Design review of a minibinder against the Ras-associating domain of mouse RGL2

The target was the Ras-associating domain of mouse Ral guanine nucleotide dissociation stimulator-like 2 (RGL2). The site lay along two strands near its N-terminus, with the adjoining loops and a lysine from a nearby helix.

Target sequence: DCRIIRVQMELGEDGSVYKSILVTSQDKAPSVISRVLKKNNRDSAVASEFELVQLLPGDRELTIPHSANVFYAMDGASHDFLLRQRRR

Starting binder, 66 residues: SFANMSLKQQESYLEDLIANLKDLLKELDAYAKAAGHSPTPYRLMREVRAQIRQNQRMLAAVRAAQ

Here is the predicted structure of the unmutated complex.
């Protein structure tokens, strides 16, 4: 099974371009993060430095754990995601 | 937003978006061949193709306005 999500990298101030990403029912967060990095011409080997965040109604966020299957862990209310660097 | 972009910026934005959608279509096609009889990839492919056509029409309009 599969679905399409939209992922924006948190890099600039001028409305980042979303990339449409295929997510299959077998994808864990590191695989999805790597795919987004490749689509944005970034080194995918640094996937562990990033976190995948689902953007939800009401300005809520759901951070997808790296051990999680993205297809099953994501909330059905939104297909919009942010990829940002992990902080201390 | 798109409306606040210059025509050259709009052109680049649409070119990049269309390229991303075409890559996505290739990924969906590969998944559909591996996944067997599921209808989901084929429905998504139709939707992506429609998005490509719409954005190609918009790109043509942006180019004509220059």
């Amino acid at each position: 099974d599969c679905r399409i999500i939209r992922v924006q990298m948190e890099l600039g101030e001028d409305g980042s371009v979303y990339k449409s990403i295929l997510v299959t029912s077998q994808d864990k967060a590191p695989s999805v993060i790597s795919r987004v990095l490749k689509k944005n011409n970034r080194d995918s080997a640094v996937a562990s430095e990033f976190e995948l965040v689902q953007l939800l109604p009401g300005d809520r966020e759901l951070t997808i754990p790296h051990s999680a299957n993205v297809f099953y862990a994501m909330d059905g209310a939104s297909h919009d995601f942010l990829l940002r660097q992990r902080r201390r | 937003s798109f409306a606040n972009m210059s025509l050259k910026q709009q052109e680049s934005y649409l070119e990049d978006l269309i390229a991303n959608l075409k890559d996505l279509l290739k990924e969906l096609d590969a998944y559909a061949k591996a996944a067997g009889h599921s209808p989901t990839p084929y429905r998504l492919m139709r939707e992506v193709r429609a998005q490509i056509r719409q954005n190609q029409r918009m790109l043509a309009a942006v180019r004509a306005a220059q």

The binder's first helix ran from target Val17 past Ile4 and Leu22 to Asp1, while a loop and the second helix covered target Cys2 to Ile4. All structures and binding effects described here were computed, and none was measured. Each round was built on the best design so far, called the baseline, and every swap refers to a binder residue.

Round 1 tried Tyr31→Arg/Leu44→Val. On the first helix, Tyr31 had hydrogen-bonded to the backbone of target Asp1 and rested against Asp1, Cys2 and Thr24. On the second, Leu44 had covered target Cys2, Arg3 and Ile4. The variant ranked far worse and could not be placed reliably on the target. Losing an aromatic ring and shortening a leucine probably weakened the same patch, though their effects could not be separated.

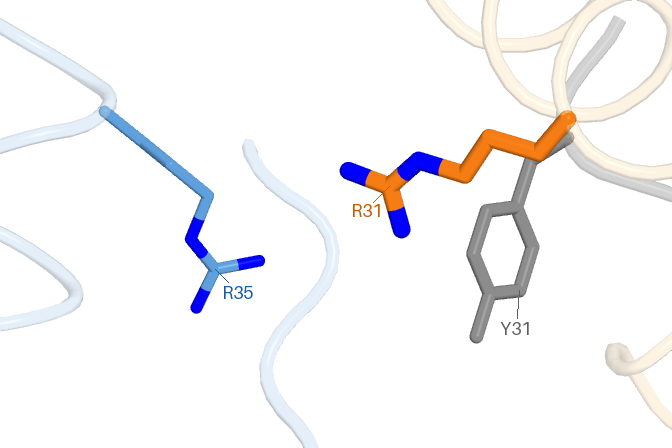
Tyr31→Arg, with the old binder laid onto the new pose, the old side chain in gray, the new one in orange and target Arg35 in blue. Only one of the repeated predictions is pictured each time, with dashes for its possible hydrogen bonds; the discussion ignores those that don't recur across predictions.

Round 2 made Leu24→Thr/Glu27→Trp/Val48→Ile. Leu24 had sat against target Ile4 and Leu22, Glu27 had formed a salt bridge with target Lys39, and Val48 in the second helix had grazed Ile4. Predicted affinity decreased sharply, and no dependable binding mode emerged. A polar threonine in a hydrophobic patch and the loss of the charge pair were both plausible causes.

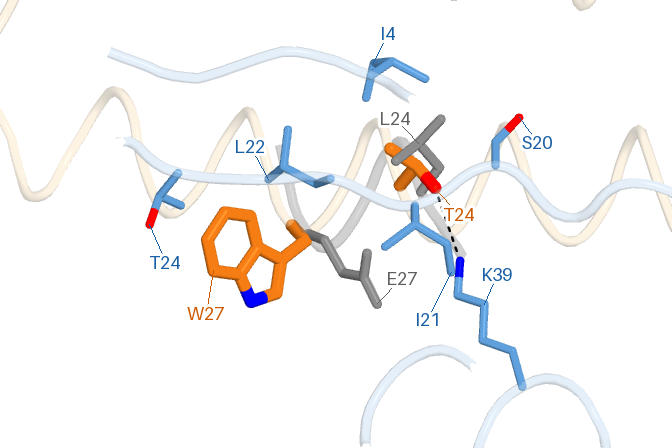
Leu24→Thr/Glu27→Trp beside target Ile4, Leu22 and Lys39.

Round 3 introduced Leu21→Tyr/Glu27→Tyr in the first helix, where Leu21 had only brushed target Ser20 and Glu27 had paired with target Lys39. The pair was predicted to be strongly deleterious, leaving the binder's placement uncertain. An aromatic ring had again replaced the acid at position 27, although crowding by Tyr21 may also have mattered.

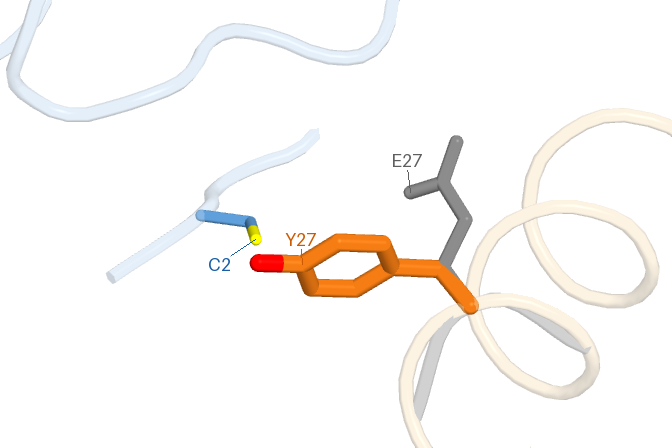
Glu27→Tyr with target Cys2, the old binder overlaid on the new pose.

Round 4 combined Leu28→Ile/Gly36→Ala/Thr40→Arg/Ala60→Met. Leu28 had leaned on target Leu22, and Thr40 in the loop had skimmed target Asp1 and Cys2. The other two had no lasting contact. The set was predicted to be neutral and was not kept. Ile28 still met Leu22, while Arg40 formed a salt bridge with Asp1 and a hydrogen bond to the Cys2 backbone. Binder Tyr31 and Leu44 lost some packing on those same two residues, which may have offset the gain.

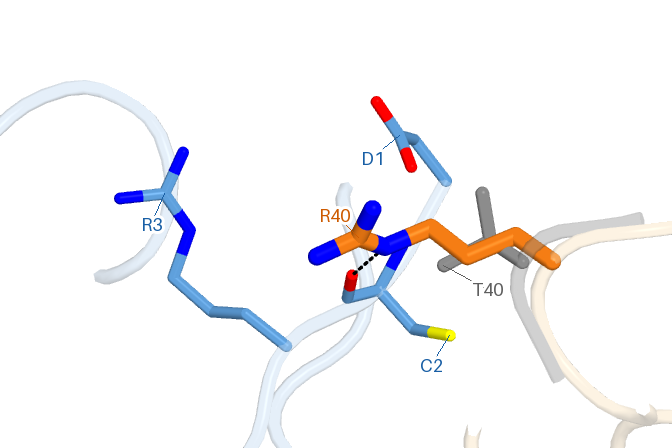
Thr40→Arg beside target Asp1, Cys2 and Arg3.

Round 5 tested Leu24→Val/Leu28→Ile. Both leucines had touched target Leu22, and Leu24 had also reached Ile4. The variant ranked about level with the baseline, which stayed in place. Val24 lay against target Ile4 and Ser20, and Ile28 held on to Leu22, suggesting that the patch tolerated modest changes in aliphatic shape.

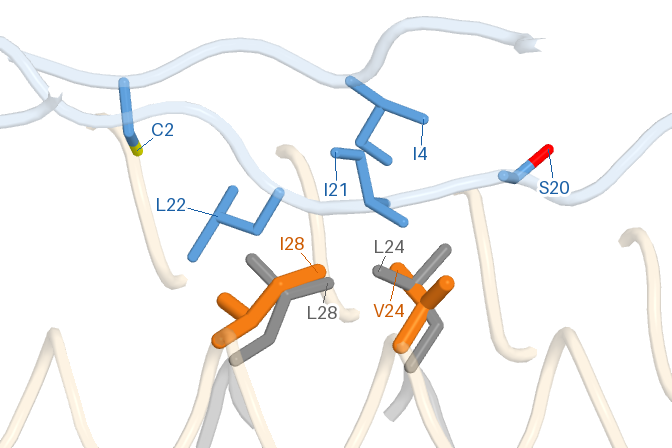
Leu24→Val/Leu28→Ile with target Ile4, Ser20 and Leu22.

Round 6 applied Asp23→Glu/Leu24→Val/Gln51→Glu. Asp23 had hardly reached target Lys39, Leu24 had spanned target Ile4 and Leu22, and Gln51 in the second helix had no regular partner. Predicted affinity was essentially unchanged, so the baseline stood. Val24 again met Ile4 and Ser20. The longer Glu23 bridged to Lys39 while binder Glu27 let go of it, so one salt bridge apparently just replaced another.

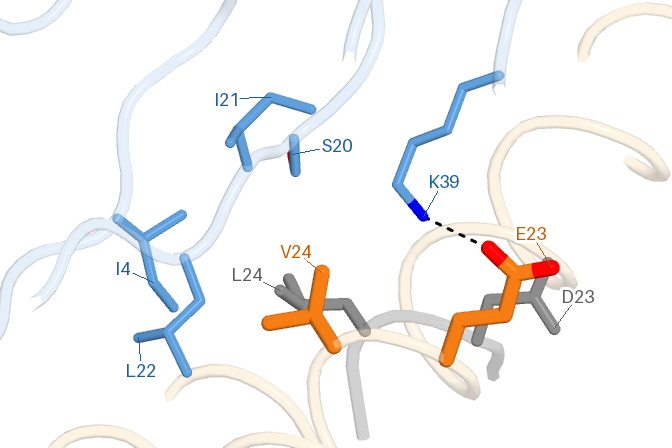
Asp23→Glu/Leu24→Val with target Ile4, Ser20, Leu22 and Lys39.

Round 7 brought Asn20→Gln/Leu28→Trp/Tyr31→Leu/Pro41→Phe. Asn20 had lain against target Lys19, Leu28 against Leu22, and Tyr31 and the loop's Pro41 against the target's N-terminal end. The variant badly underperformed in silico and gave no trustworthy complex. The two bulky new rings may not have fitted, and leucine could not supply the tyrosine's hydrogen bond.

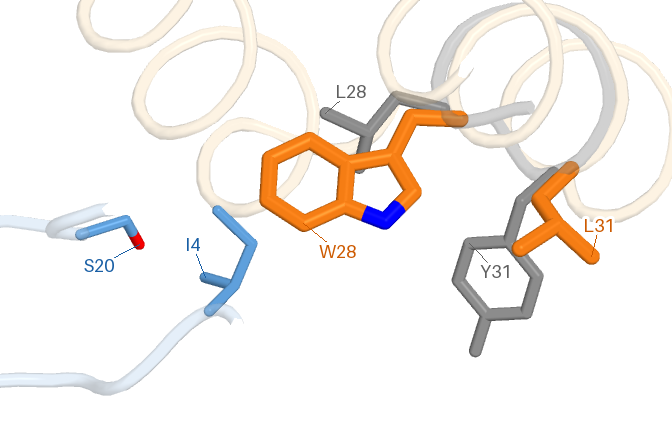
Leu28→Trp/Tyr31→Leu with target Ile4 and Ser20, the old binder overlaid on the new pose.

Round 8 tried Tyr13→Val/Leu28→Ile/Tyr31→Thr. Tyr13 had covered target Val17, Leu28 had met target Leu22, and Tyr31 had held target Asp1, Cys2 and Thr24. These swaps were expected to hurt severely, and the binder found no convincing position. Since Ile28 had been tolerated, suspicion fell on the tyrosines, especially Tyr31, whose replacement had accompanied two earlier collapses.

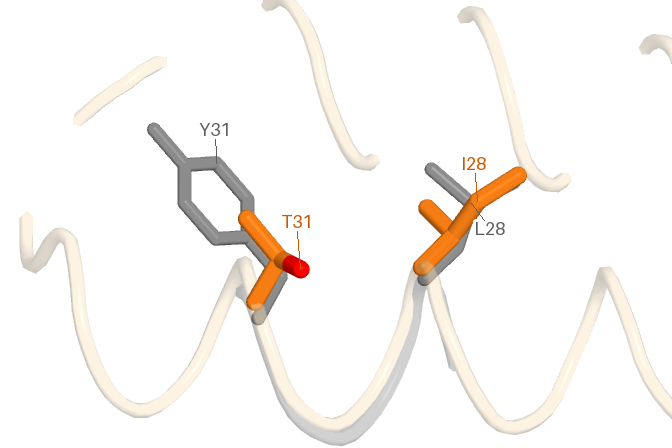
Leu28→Ile/Tyr31→Thr, the old binder overlaid on the new pose, with no target residue near enough to draw.

Round 9 made Glu27→Asp/Ala34→Ser in the first helix. Glu27 had paired with target Lys39, and Ala34 had no persistent contact. The variant ranked better and became the baseline. Asp27 kept the salt bridge and also touched target Leu22, while binder Leu24 added contact with target Ser20. The shorter acid may have allowed a closer fit, though a contribution from Ser34 could not be excluded.

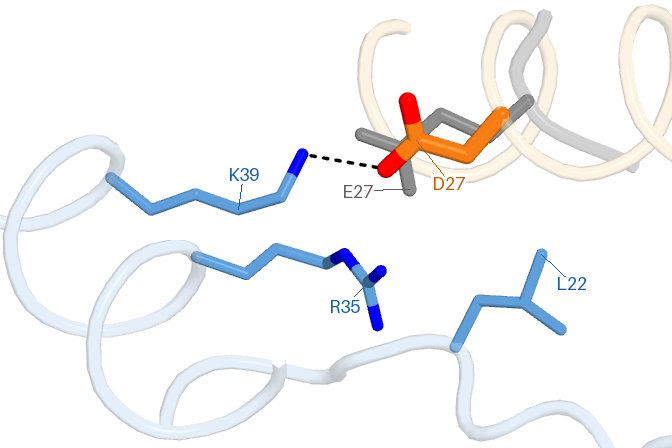
Glu27→Asp beside target Leu22, Arg35 and Lys39.

Round 10 tested Asn20→Glu/Leu24→Lys. Asn20 had rested on target Lys19 and hydrogen-bonded to the Ser20 backbone, and Leu24 had nestled among target Ile4, Ser20, Ile21 and Leu22. Predicted affinity decreased steeply, with no reliable pose. Burying a lysine in that largely hydrophobic patch was probably costly, and glutamate lacked the hydrogen-bond donor of asparagine's amide.

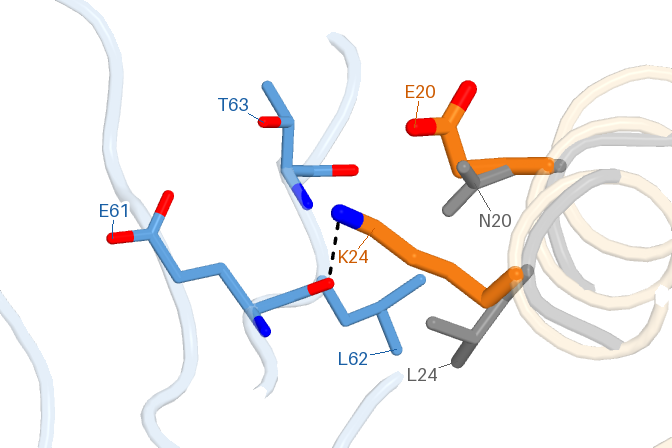
Asn20→Glu/Leu24→Lys with target Glu61, Leu62 and Thr63, the old binder overlaid on the new pose.

Round 11 combined Leu17→Arg/Asp27→Glu/Gln51→Glu. Asp27 had contacted target Leu22 and Lys39, while neither Leu17 in the first helix nor Gln51 had engaged the target consistently. The set was predicted to be beneficial and was carried forward. Arg17 lay against target Tyr18 and hydrogen-bonded to Ser20, Glu27 kept only the salt bridge, and Glu51 had no stable partner. Arginine's long reach and polar tip seemed the likeliest explanation, as Glu27 was a reversion and Glu51 had appeared in a neutral set.

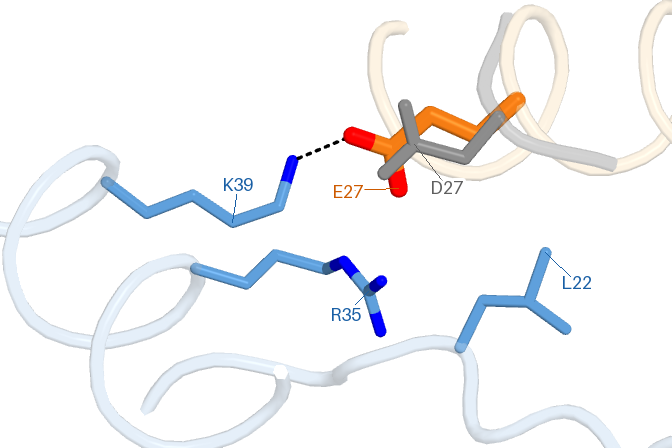
Asp27→Glu beside target Leu22, Arg35 and Lys39.

Round 12 applied Leu24→Val/Glu27→Asp/Ala35→Ser/Pro39→Ser. Leu24 had touched target Ile4, Ser20 and Leu22, Glu27 had bridged to target Lys39, and the others had no sustained contact. The result was predicted to be neutral, leaving the baseline unchanged. Val24 kept Ile4 and Ser20, Asp27 met Leu22 without the salt bridge, and binder Arg17 lost its packing on target Tyr18. New contacts from binder Ser38 and Thr40 to target Asp1 may have compensated.

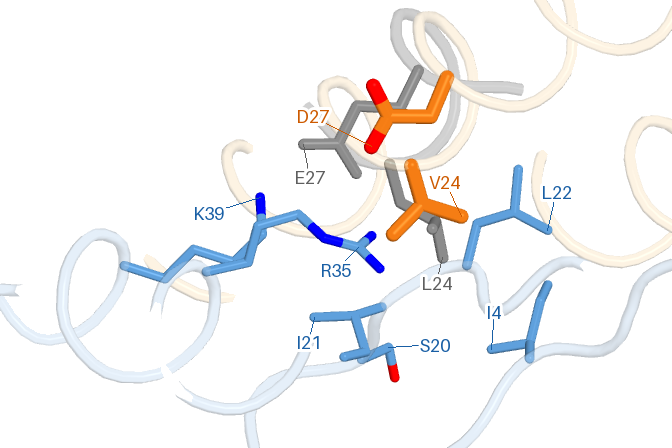
Leu24→Val/Glu27→Asp with target Ile4, Ser20, Leu22 and Lys39.

Round 13 introduced Tyr13→Asn/Asp16→Ala/Leu24→Val along the first helix. Tyr13 had covered target Val17, Asp16 had no regular partner, and Leu24 had spanned target Ile4, Ser20 and Leu22. The variant ranked about the same and was set aside. Asn13 only grazed Val17, Ala16 brushed target Lys19, and Val24 gave up Leu22. The ring at position 13 therefore appeared dispensable.

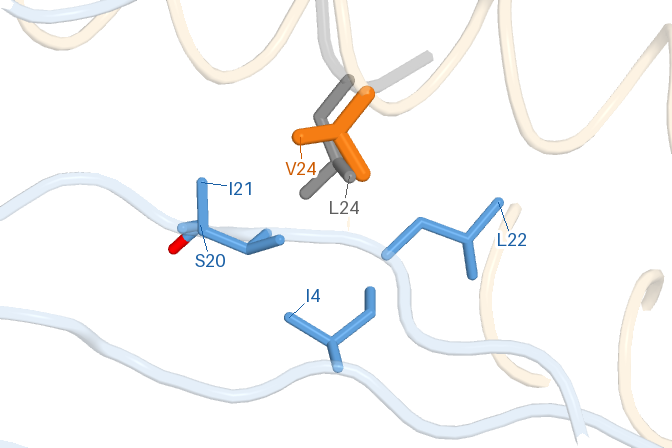
Leu24→Val among target Ile4, Ser20, Ile21 and Leu22.

Round 14 tried Leu24→Val/Glu27→Asp/Ser34→Ala/Gln56→Glu. Leu24 had occupied the patch around target Ile4 and Glu27 had held target Lys39, while Ser34 and Gln56 had no lasting contact. This variant underperformed in silico and was dropped. As in round 12, Val24 met target Ile4 and Ser20, Asp27 traded Lys39 for Leu22, and binder Arg17 lost its packing on target Tyr18. This time no loop contacts appeared, which may explain the difference.

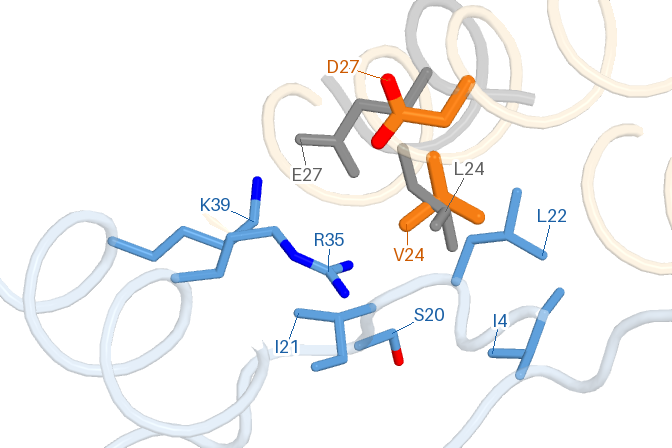
Leu24→Val/Glu27→Asp near target Ile4, Leu22, Arg35 and Lys39.

Round 15 made Tyr13→Val/Asp16→Ala/Leu24→Val/Ser38→Lys. Tyr13 had rested on target Val17 and Leu24 on target Ile4, Ser20 and Leu22, while Asp16 and the loop's Ser38 had no steady partner. Predicted affinity increased slightly, and the variant became the baseline. Val24 retained Ile4 and Ser20, and the other new side chains touched the target only lightly. The backbones of binder Ser1 and Phe2 gained hydrogen bonds to target Asp14 and Ser16, respectively, and binder Arg17 exchanged its bond to Ser20 for one to the Ser16 backbone. Smaller side chains may have let this end settle closer, but the similar swaps of round 13 had been neutral, so the cause remained unclear.

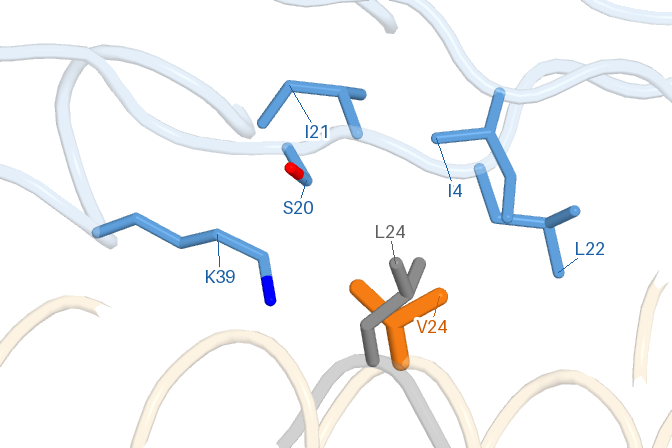
Leu24→Val with target Ile4, Ser20, Ile21, Leu22 and Lys39.

The round 15 design was the best overall, ranking far better than the start with a confidently predicted interface. It carried Tyr13→Val/Asp16→Ala/Leu17→Arg/Leu24→Val/Ala34→Ser/Ser38→Lys/Gln51→Glu. In its model, binder Arg17 both packed against and hydrogen-bonded to target Tyr18, and binder Glu51 formed a salt bridge with target Arg6.

Final sequence: SFANMSLKQQESVLEARIANLKDVLKELDAYAKSAGHKPTPYRLMREVRAEIRQNQRMLAAVRAAQ

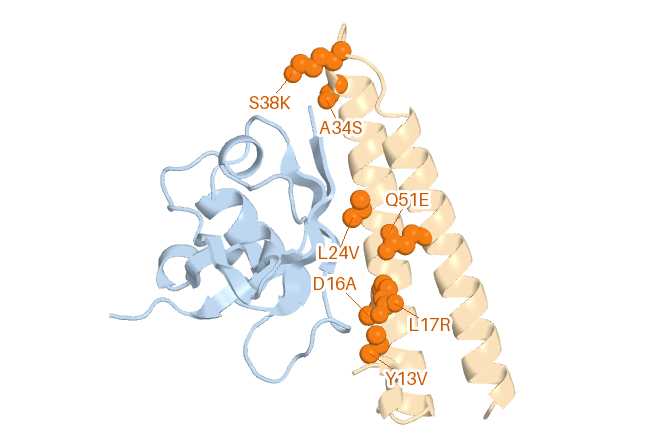
The whole final complex, with the target pale blue, the binder pale orange and side chains that differ from the start as orange spheres.

Overall, the predictions favored an aliphatic center over target Ile4 and Leu22, with leucine or valine at binder position 24 and leucine or isoleucine at 28. Every well-ranked binder kept Tyr31, Pro41 and Leu44 at the target's N-terminal strand, and Asn20 beside target Lys19, although none of these was changed alone. At the edges, the predictions favored an acid at binder position 27 for target Lys39, with glutamate holding the bridge more consistently than aspartate, and an arginine at 17 for target Tyr18. Binder position 13 tolerated smaller residues, and extra salt bridges from 23 or 40 came with no net predicted gain. The swaps to avoid, all judged in combinations, were a polar or charged residue at 24, an aromatic ring at 27 or 28, and the replacement of Tyr31.